# An antibody interface on a LuxR family regulator

One helical glutamate stands out in this site on a LuxR family transcriptional regulator from Synechococcales: both chains of the starting antibody Fv converge on it, offering a lysine, a histidine and a phenylalanine.

Target sequence: MPTSDLSPAELSVVRLLLEGLSNKAIAQRRVLSIRTVETHISHALGKTGCRSRLELMLWMLARERHQRPEPAGTLPSLPA

Starting Fv: VH: QITLKESGPTLVKPTQTLTLTCTVSGFSVSDYKVHWIRQPPGKALEWLGVILHNGGTIYNAAFMSRLTITKDNSKNQVVLTMNNMDPVDTATYYCARSPDGSNYFEYWGQGTLVTVSS VL: DIQMTQSPSSLSASVGDRVTITCKASQDILDYLAWYQQKPGKAPKLLIYDASKRYTGVPDRFSGSGYGTDFTFTISSLQPEDIATYFCQQTLLFSATFGQGTKLEIK

Backbone model:
Amino acid sequence: MPTSDLSPAELSVVRLLLEGLSNKAIAQRRVLSIRTVETHISHALGKTGCRSRLELMLWMLARERHQRPEPAGTLPSLPA
Amino acid sequence: QITLKESGPTLVKPTQTLTLTCTVSGFSVSDYKVHWIRQPPGKALEWLGVILHNGGTIYNAAFMSRLTITKDNSKNQVVLTMNNMDPVDTATYYCARSPDGSNYFEYWGQGTLVTVSS
Amino acid sequence: DIQMTQSPSSLSASVGDRVTITCKASQDILDYLAWYQQKPGKAPKLLIYDASKRYTGVPDRFSGSGYGTDFTFTISSLQPEDIATYFCQQTLLFSATFGQGTKLEIK
């Protein structure tokens, strides 16, 4: 695939998890409803096989480092 | 007034390790992301990496094996270390700040030219 | 990675001309695009963020537009001090990527 497996809208939300923003803060920053933010996160969880917000954060961190993220069950350590 | 300033050696021999320090004023590195970006002479900018406010790092995959970014919150400094320098790494090196939630660079240091030659 | 292709690579125009520079992303980046001005020997200066928003203190003659993959930067009436290289950046990912730049000269 020459492109990412998340949509641009999903990426625009999921990357903000790495900055520690709540769904409310993300909604405010992107001028979206909280429901829309929740939908993007839910779709991203389904696409990545992650089972939690923390797993999705770790998946996104690995992706930004150009590592192949593991599906749920094996998570990389958070950086110090 | 927000400022960033790169300091360190301007001449490095091949295989040596480059260490550059970004000293910031007008904000705390504990609150903002700081990036390193370089520009080879006459070429496009290349993003090297970022250190997040919480200390987490993300690196460009092309440099990941030889690149380390650290910070010292008490000194308000961000440090770039790049091992095994090569003449192709000759570039002007910048540190820059992006706002929370965005990855555009609103404040840049003046840049420091690092020349790698024998 | 998201590749940014910018055109033209160089441009010569007269004072008062309307100047247009384009930038194309290799994938959909919504409006996550910035434009910078860089003068020789100087750090880049942010002009436009989020594709169309002027940064604080940027003169009205500078504007940006676009969404998705195709973006345009415009100088409505070129001034002598606008001699510089201009480049775009995708801002969607942390791992920023930049266009190669457009060198603008006054003829």
């Amino acid at each position: 695939m020459p492109t990412s497996d998340l949509s641009p809208a999903e990426l625009s939300v999921v990357r903000l998890l790495l900055e520690g923003l709540s769904n409310k803060a993300i909604a405010q920053r992107r001028v979206l409803s909280i429901r829309t933010v929740e939908t993007h996160i839910s779709h991203a969880l389904g696409k990545t096989g992650c089972r939690s917000r923390l797993e999705l954060m770790l998946w996104m961190l690995a992706r930004e480092r150009h590592q192949r993220p593991e599906p749920a069950g094996t998570l990389p350590s958070l950086p110090a | 007034q927000i400022t960033l300033k790169e300091s360190g050696p301007t001449l490095v021999k091949p295989t040596q390790t480059l260490t550059l320090t970004c000293t910031v004023s007008g904000f705390s590195v504990s609150d903002y992301k700081v990036h390193w970006i370089r520009q080879p002479p006459g070429k496009a900018l290349e993003w090297l990496g970022v250190i997040l406010h919480n200390g987490g790092t993300i690196y460009n995959a092309a440099f990941m094996s030889r690149l380390t970014i650290t910070k010292d919150n008490s000194k308000n400094q961000v440090v770039l270390t790049m091992n095994n320098m090569d003449p192709v790494d000759t570039a002007t090196y910048y540190c820059a700040r992006s706002p929370d939630g965005s990855n555009y660079f609103e404040y840049w240091g003046q840049g420091t030219l690092v020349t790698v030659s024998s | 990675d998201i590749q940014m292709t910018q055109s033209p690579s160089s441009l010569s125009a007269s004072v008062g001309d309307r100047v247009t520079i384009t930038c194309k992303a290799s994938q959909d980046i919504l409006d996550y695009l910035a434009w910078y001005q860089q003068k020789p020997g100087k750090a880049p200066k942010l002009l436009i963020y989020d594709a169309s928003k002027r940064y604080t203190g940027v003169p009205d003659r500078f504007s940006g537009s676009g969404y998705g993959t195709d973006f345009t930067f415009t100088i409505s009436s070129l001034q002598p001090e606008d001699i510089a290289t201009y480049f775009c950046q995708q801002t969607l990912l942390f791992s920023a990527t930049f266009g190669q730049g457009t060198k603008l000269e006054i003829k």

Every structure here is computed, and every effect comes from comparing predicted interfaces rather than from measurement. The prefixes H: and L: mark the binder's heavy and light chains, while target residues have none. Numbering is sequential along each chain.

The glutamate, E19, forms a salt bridge with H:K33 and lies against H:H53 and L:F94. Nearby, backbone groups from CDR-H3 and CDR-L3 hydrogen-bond to R15.

## CDR-H2 and CDR-L1

The first mutation, H:G56I, replaces a CDR-H2 glycine that only grazes P79 and A80 in the target's tail. The binder bearing it is predicted to engage the target far more tightly than the start does. Isoleucine rests against P79, and H:N54 gains a hydrogen bond to the L18 backbone. The new side chain probably buries nonpolar surface that glycine leaves exposed. This variant becomes the running best.

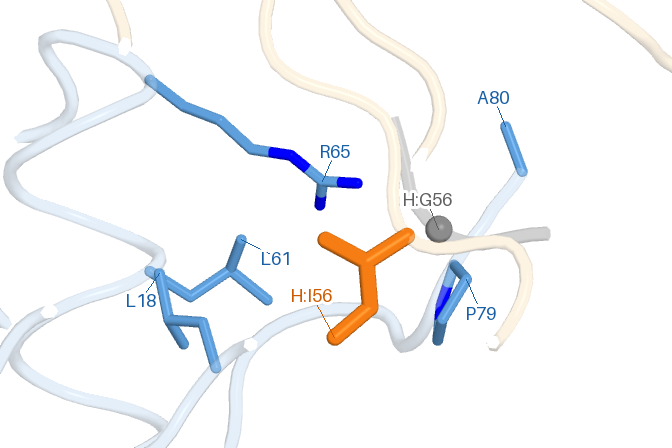
H:G56I beside L18, L61, R65, P79 and A80, with the old side chain gray, the new one orange and target residues blue. These views use one predicted model apiece and draw its polar contacts as dashes; a bond that most other predictions lack is treated as absent in the text.

H:I56L/L:L30F changes both that isoleucine on P79 and a CDR-L1 leucine that covers P8 and A9. Predicted binding drops sharply. No reliable pose emerges, so contacts cannot explain the loss, and neither mutation can be blamed individually. Both are set aside.

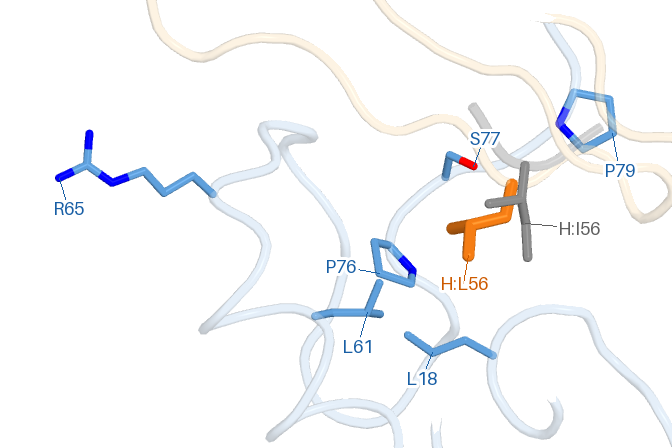
H:I56L with L18, L61, R65, P76, S77 and P79.

## CDR-L3 beside R15

L:L92T alters a leucine that contacts S12 and bonds through its backbone to R15. According to the structural model, the mutation greatly decreases binding. The binder's placement is now uncertain, but a plausible inference is that the shorter, more polar threonine cannot replace leucine's packing.

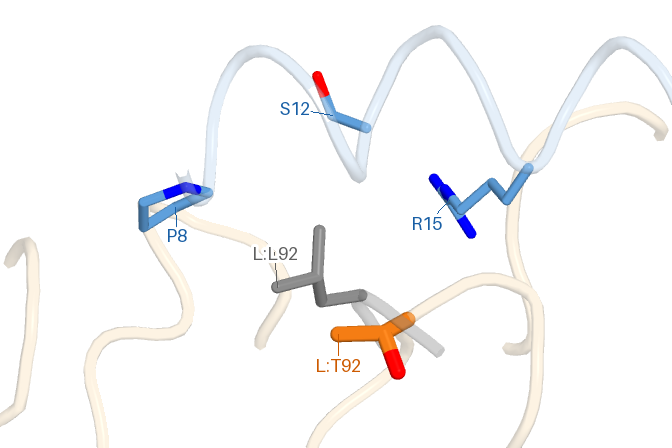
L:L92T laid onto the earlier design's pose, near P8, S12 and R15.

Next door, L:T91Y replaces a threonine in marginal contact with R15. This change increases the binder's computed affinity and is carried forward. Tyrosine also hardly reaches R15, while in CDR-H3 the H:D100 backbone gains a bond to R29 and H:G101 loses its bond to R15. The ring may act indirectly by adjusting the neighboring loops.

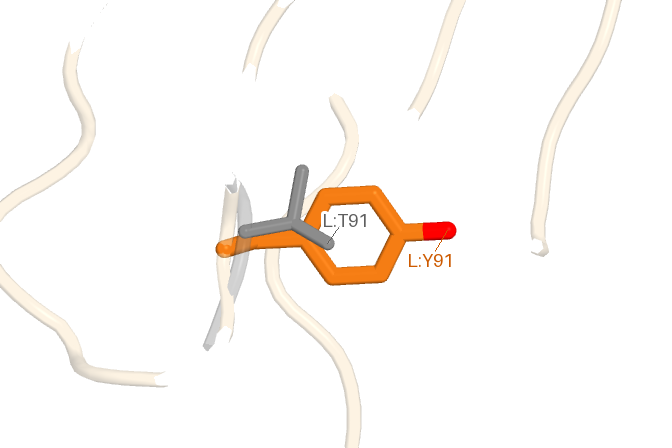
L:T91Y, with no target residue close enough to be drawn.

## Around R63, R65 and P8

H:T57I changes a CDR-H2 residue whose backbone bonds to R65. For this variant, modelled binding persists essentially unchanged. The bond survives, as suits an interaction that needs no particular side chain. The running best stays as it is.

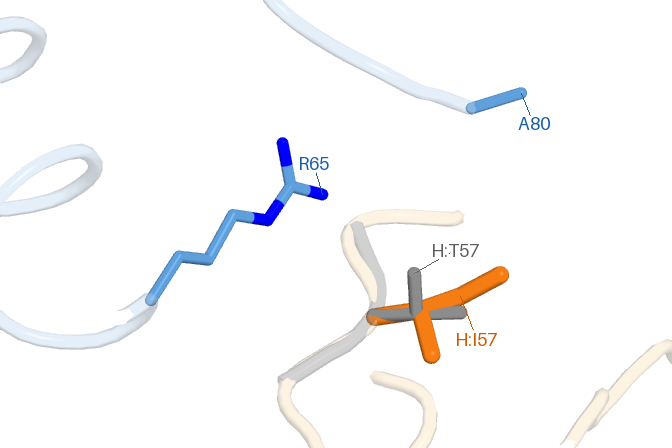
H:T57I with R65 and A80.

L:L30A/L:L93E shortens the leucine on P8 and A9 and puts a charge in place of the leucine on L11. The prediction flags a large fall in affinity. Alanine still meets P8 and glutamate forms a salt bridge with R63, but CDR-H2 loses contacts with L18 and E19. The ion pair apparently cannot repay the lost packing and the cost of desolvating a carboxylate, although the two mutations are not separated here.

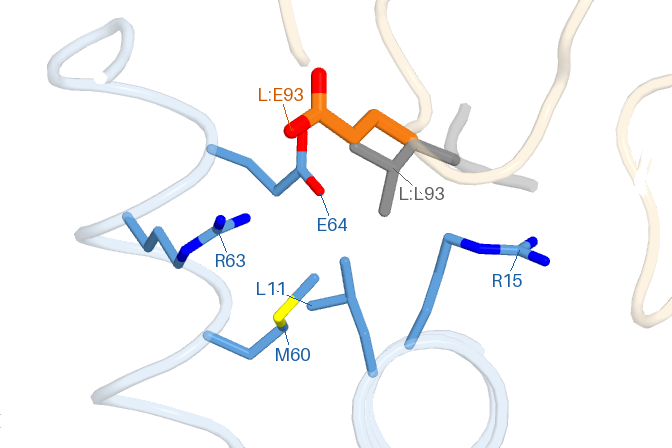
L:L93E among L11, R15, M60, R63 and E64.

## The loops around E19 and R15

H:T57I/H:D100V combines the mutation at the R65 backbone contact with one in CDR-H3. There, aspartate holds R29 through a salt bridge and a backbone bond, and also sits near the like charge of E19. The binder bearing this pair is expected to engage the target more tightly than the running best does.

H:I57 keeps the R65 bond, while valine merely brushes E19 and L21. H:H53 now bonds to the E19 backbone, H:I56 meets L18, and H:G101 regains R15. Since H:T57I alone is neutral, the gain probably comes from H:D100V, where relief of repulsion may outweigh the lost salt bridge. Both mutations enter the running best.

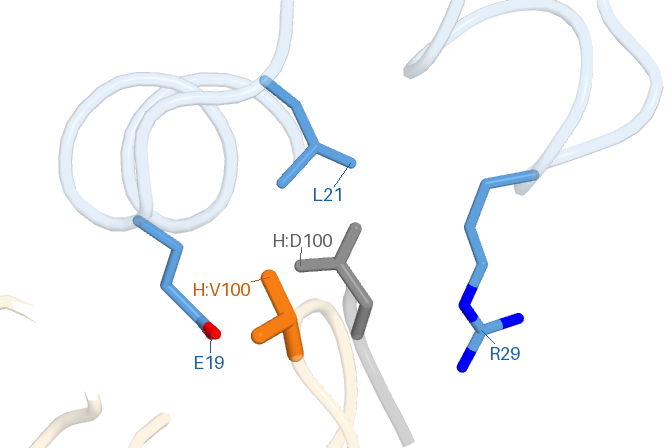
H:D100V with E19, L21 and R29.

L:L92T returns in this background, where the leucine lies against P8 and still bonds to R15. Computed binding drops. Threonine preserves the backbone bond but gives up P8, and L:Y32 loses its hydrogen bond to R15. Again, the larger nonpolar side chain seems to matter, and leucine stays.

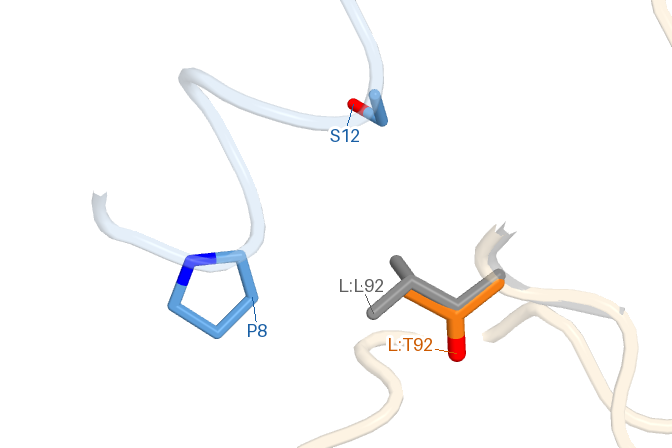
L:L92T with P8 and S12.

H:L52F enlarges a CDR-H2 leucine that just reaches E19. In the structural model, this decreases binding. The ring contacts L18 and E19, yet R15 loses its bonds to H:G101 and L:Y32 and its packing with L:L93. Added bulk may shift the binder away from the arginine.

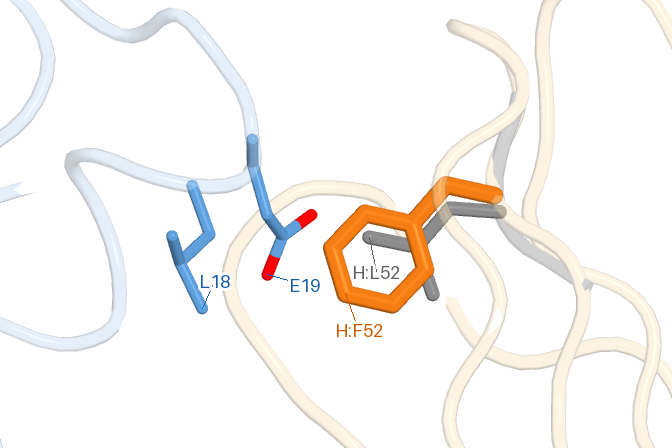
H:L52F with L18 and E19.

## From R30 across to P8

L:Y32Q replaces a CDR-L1 tyrosine that hydrogen-bonds to S12, R15 and R30 and leans on S12 and R30. The change does not appreciably alter predicted affinity. Glutamine retains only the bonding and packing with R30, which suggests that a long polar side chain serving this arginine can suffice. Elsewhere, H:G101 releases R15 and the L:F94 backbone gains a possibly compensating bond to E64. The running best keeps tyrosine.

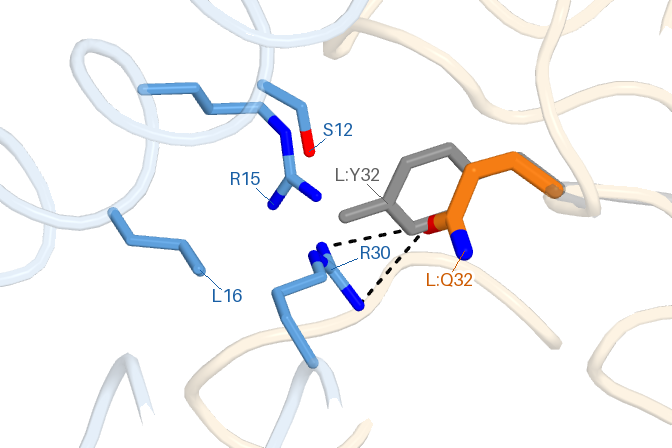
L:Y32Q with S12, R15, L16 and R30.

H:N103I changes a CDR-H3 asparagine at the fringe of R15 and E19. For this variant, binding is predicted to deteriorate. Isoleucine settles against R15, which parts from H:G101, L:Y32 and L:L93. A nonpolar neighbor probably makes a poor substitute for the arginine's hydrogen-bonding partners.

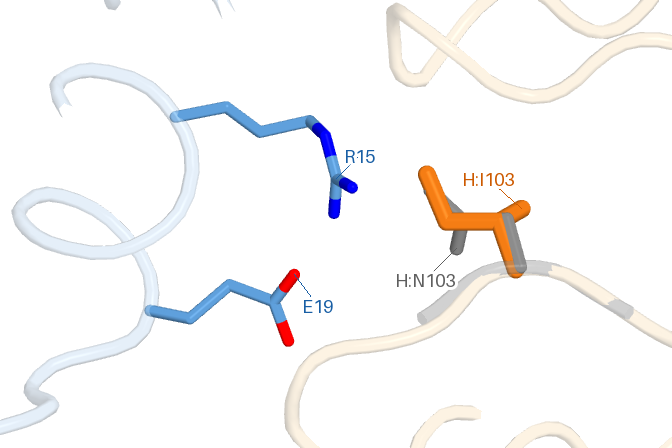
H:N103I with R15 and E19.

L:L30A, now alone, trims the leucine resting on P8. The computed verdict is lower affinity. Alanine still touches the proline, but L:Y32 and L:L93 lose R15, and L:F94 loses L18. Leucine's bulk may brace the light chain in a position that supports those contacts.

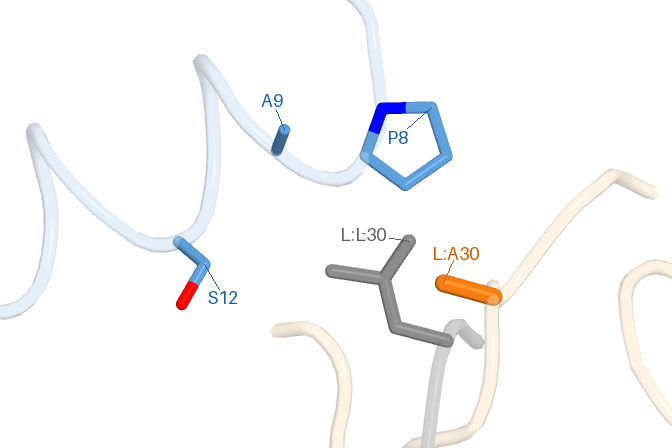
L:L30A with P8, A9 and S12.

## The edge at R29 and R30

L:D31E/L:D50Y replaces two aspartates: the first forms a salt bridge with R30, and the second, in CDR-L2, only skims it. This binder is predicted to engage the target less tightly than the running best does. Glutamate finds no stable partner, the new tyrosine scarcely reaches R29, and L:Y32 loses its R30 packing and its bonds to S12 and R15. The salt bridge may depend on side-chain length as well as charge, but either mutation could be responsible.

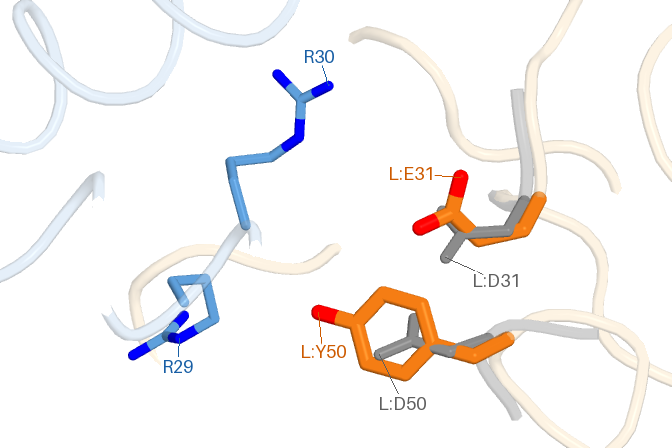
L:D31E/L:D50Y with R29 and R30.

H:V100Y puts a large ring where valine lightly touches E19 and L21. Modelled binding drops. Tyrosine lies against E19, L21 and R29, bonds to the E19 backbone and uses its own backbone to bond to R29. However, H:I56 leaves L18, and H:G101 and L:Y32 release R15. The local gains seem to come at the expense of the wider fit.

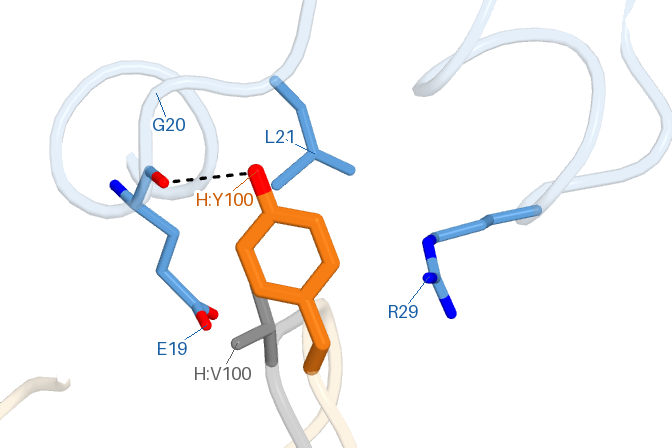
H:V100Y with E19, G20, L21 and R29.

H:V100H exchanges the same valine, beside E19 and L21, for a smaller polar ring. According to the model, this decreases binding. Histidine contacts both residues and bonds through its backbone to R29, with the same losses elsewhere as tyrosine. Together with the aspartate result, this suggests that the position suits a compact, uncharged side chain.

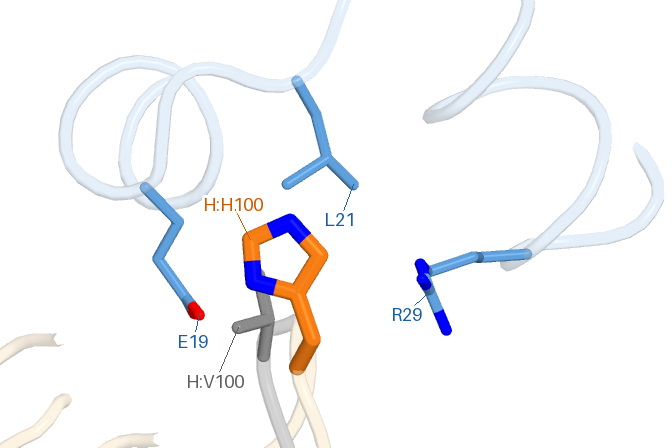
H:V100H with E19, L21 and R29.

## The whole interface

The best design overall carries H:G56I/H:T57I/H:D100V/L:T91Y. Its interface is modelled with confidence, and its predicted binding is far stronger than that of the start.

Final Fv: VH: QITLKESGPTLVKPTQTLTLTCTVSGFSVSDYKVHWIRQPPGKALEWLGVILHNGIIIYNAAFMSRLTITKDNSKNQVVLTMNNMDPVDTATYYCARSPVGSNYFEYWGQGTLVTVSS VL: DIQMTQSPSSLSASVGDRVTITCKASQDILDYLAWYQQKPGKAPKLLIYDASKRYTGVPDRFSGSGYGTDFTFTISSLQPEDIATYFCQQYLLFSATFGQGTKLEIK

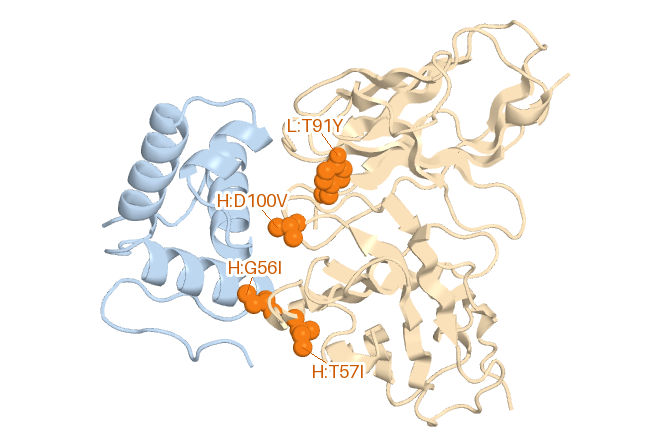
The final complex, with the target pale blue, the binder pale orange and side chains that differ from the start as orange spheres.

## What this target wants

At the center, the predictions favor a lysine at H:33 to pair with E19, rings at H:53 and L:94 beside it, and backbone bonds from H:G101 and L:L92 to R15. Around this core they favor aliphatic packing: isoleucine at H:56 on L18, leucines at L:30 and L:92 on P8 and, less certainly, leucine at L:93 between L11 and M60. Valine is preferred at H:100, and tyrosine at L:91 despite its scant target contact. R30 is served by aspartate at L:31 and either tyrosine or glutamine at L:32, while H:57 accepts threonine or isoleucine.

The predictions disfavor negative charge beside E19, shortening of the leucines on P8, rings at H:52 or H:100, and isoleucine at H:103. A larger side chain can gain contacts of its own and still lower predicted affinity, so each mutation is best judged across the whole interface.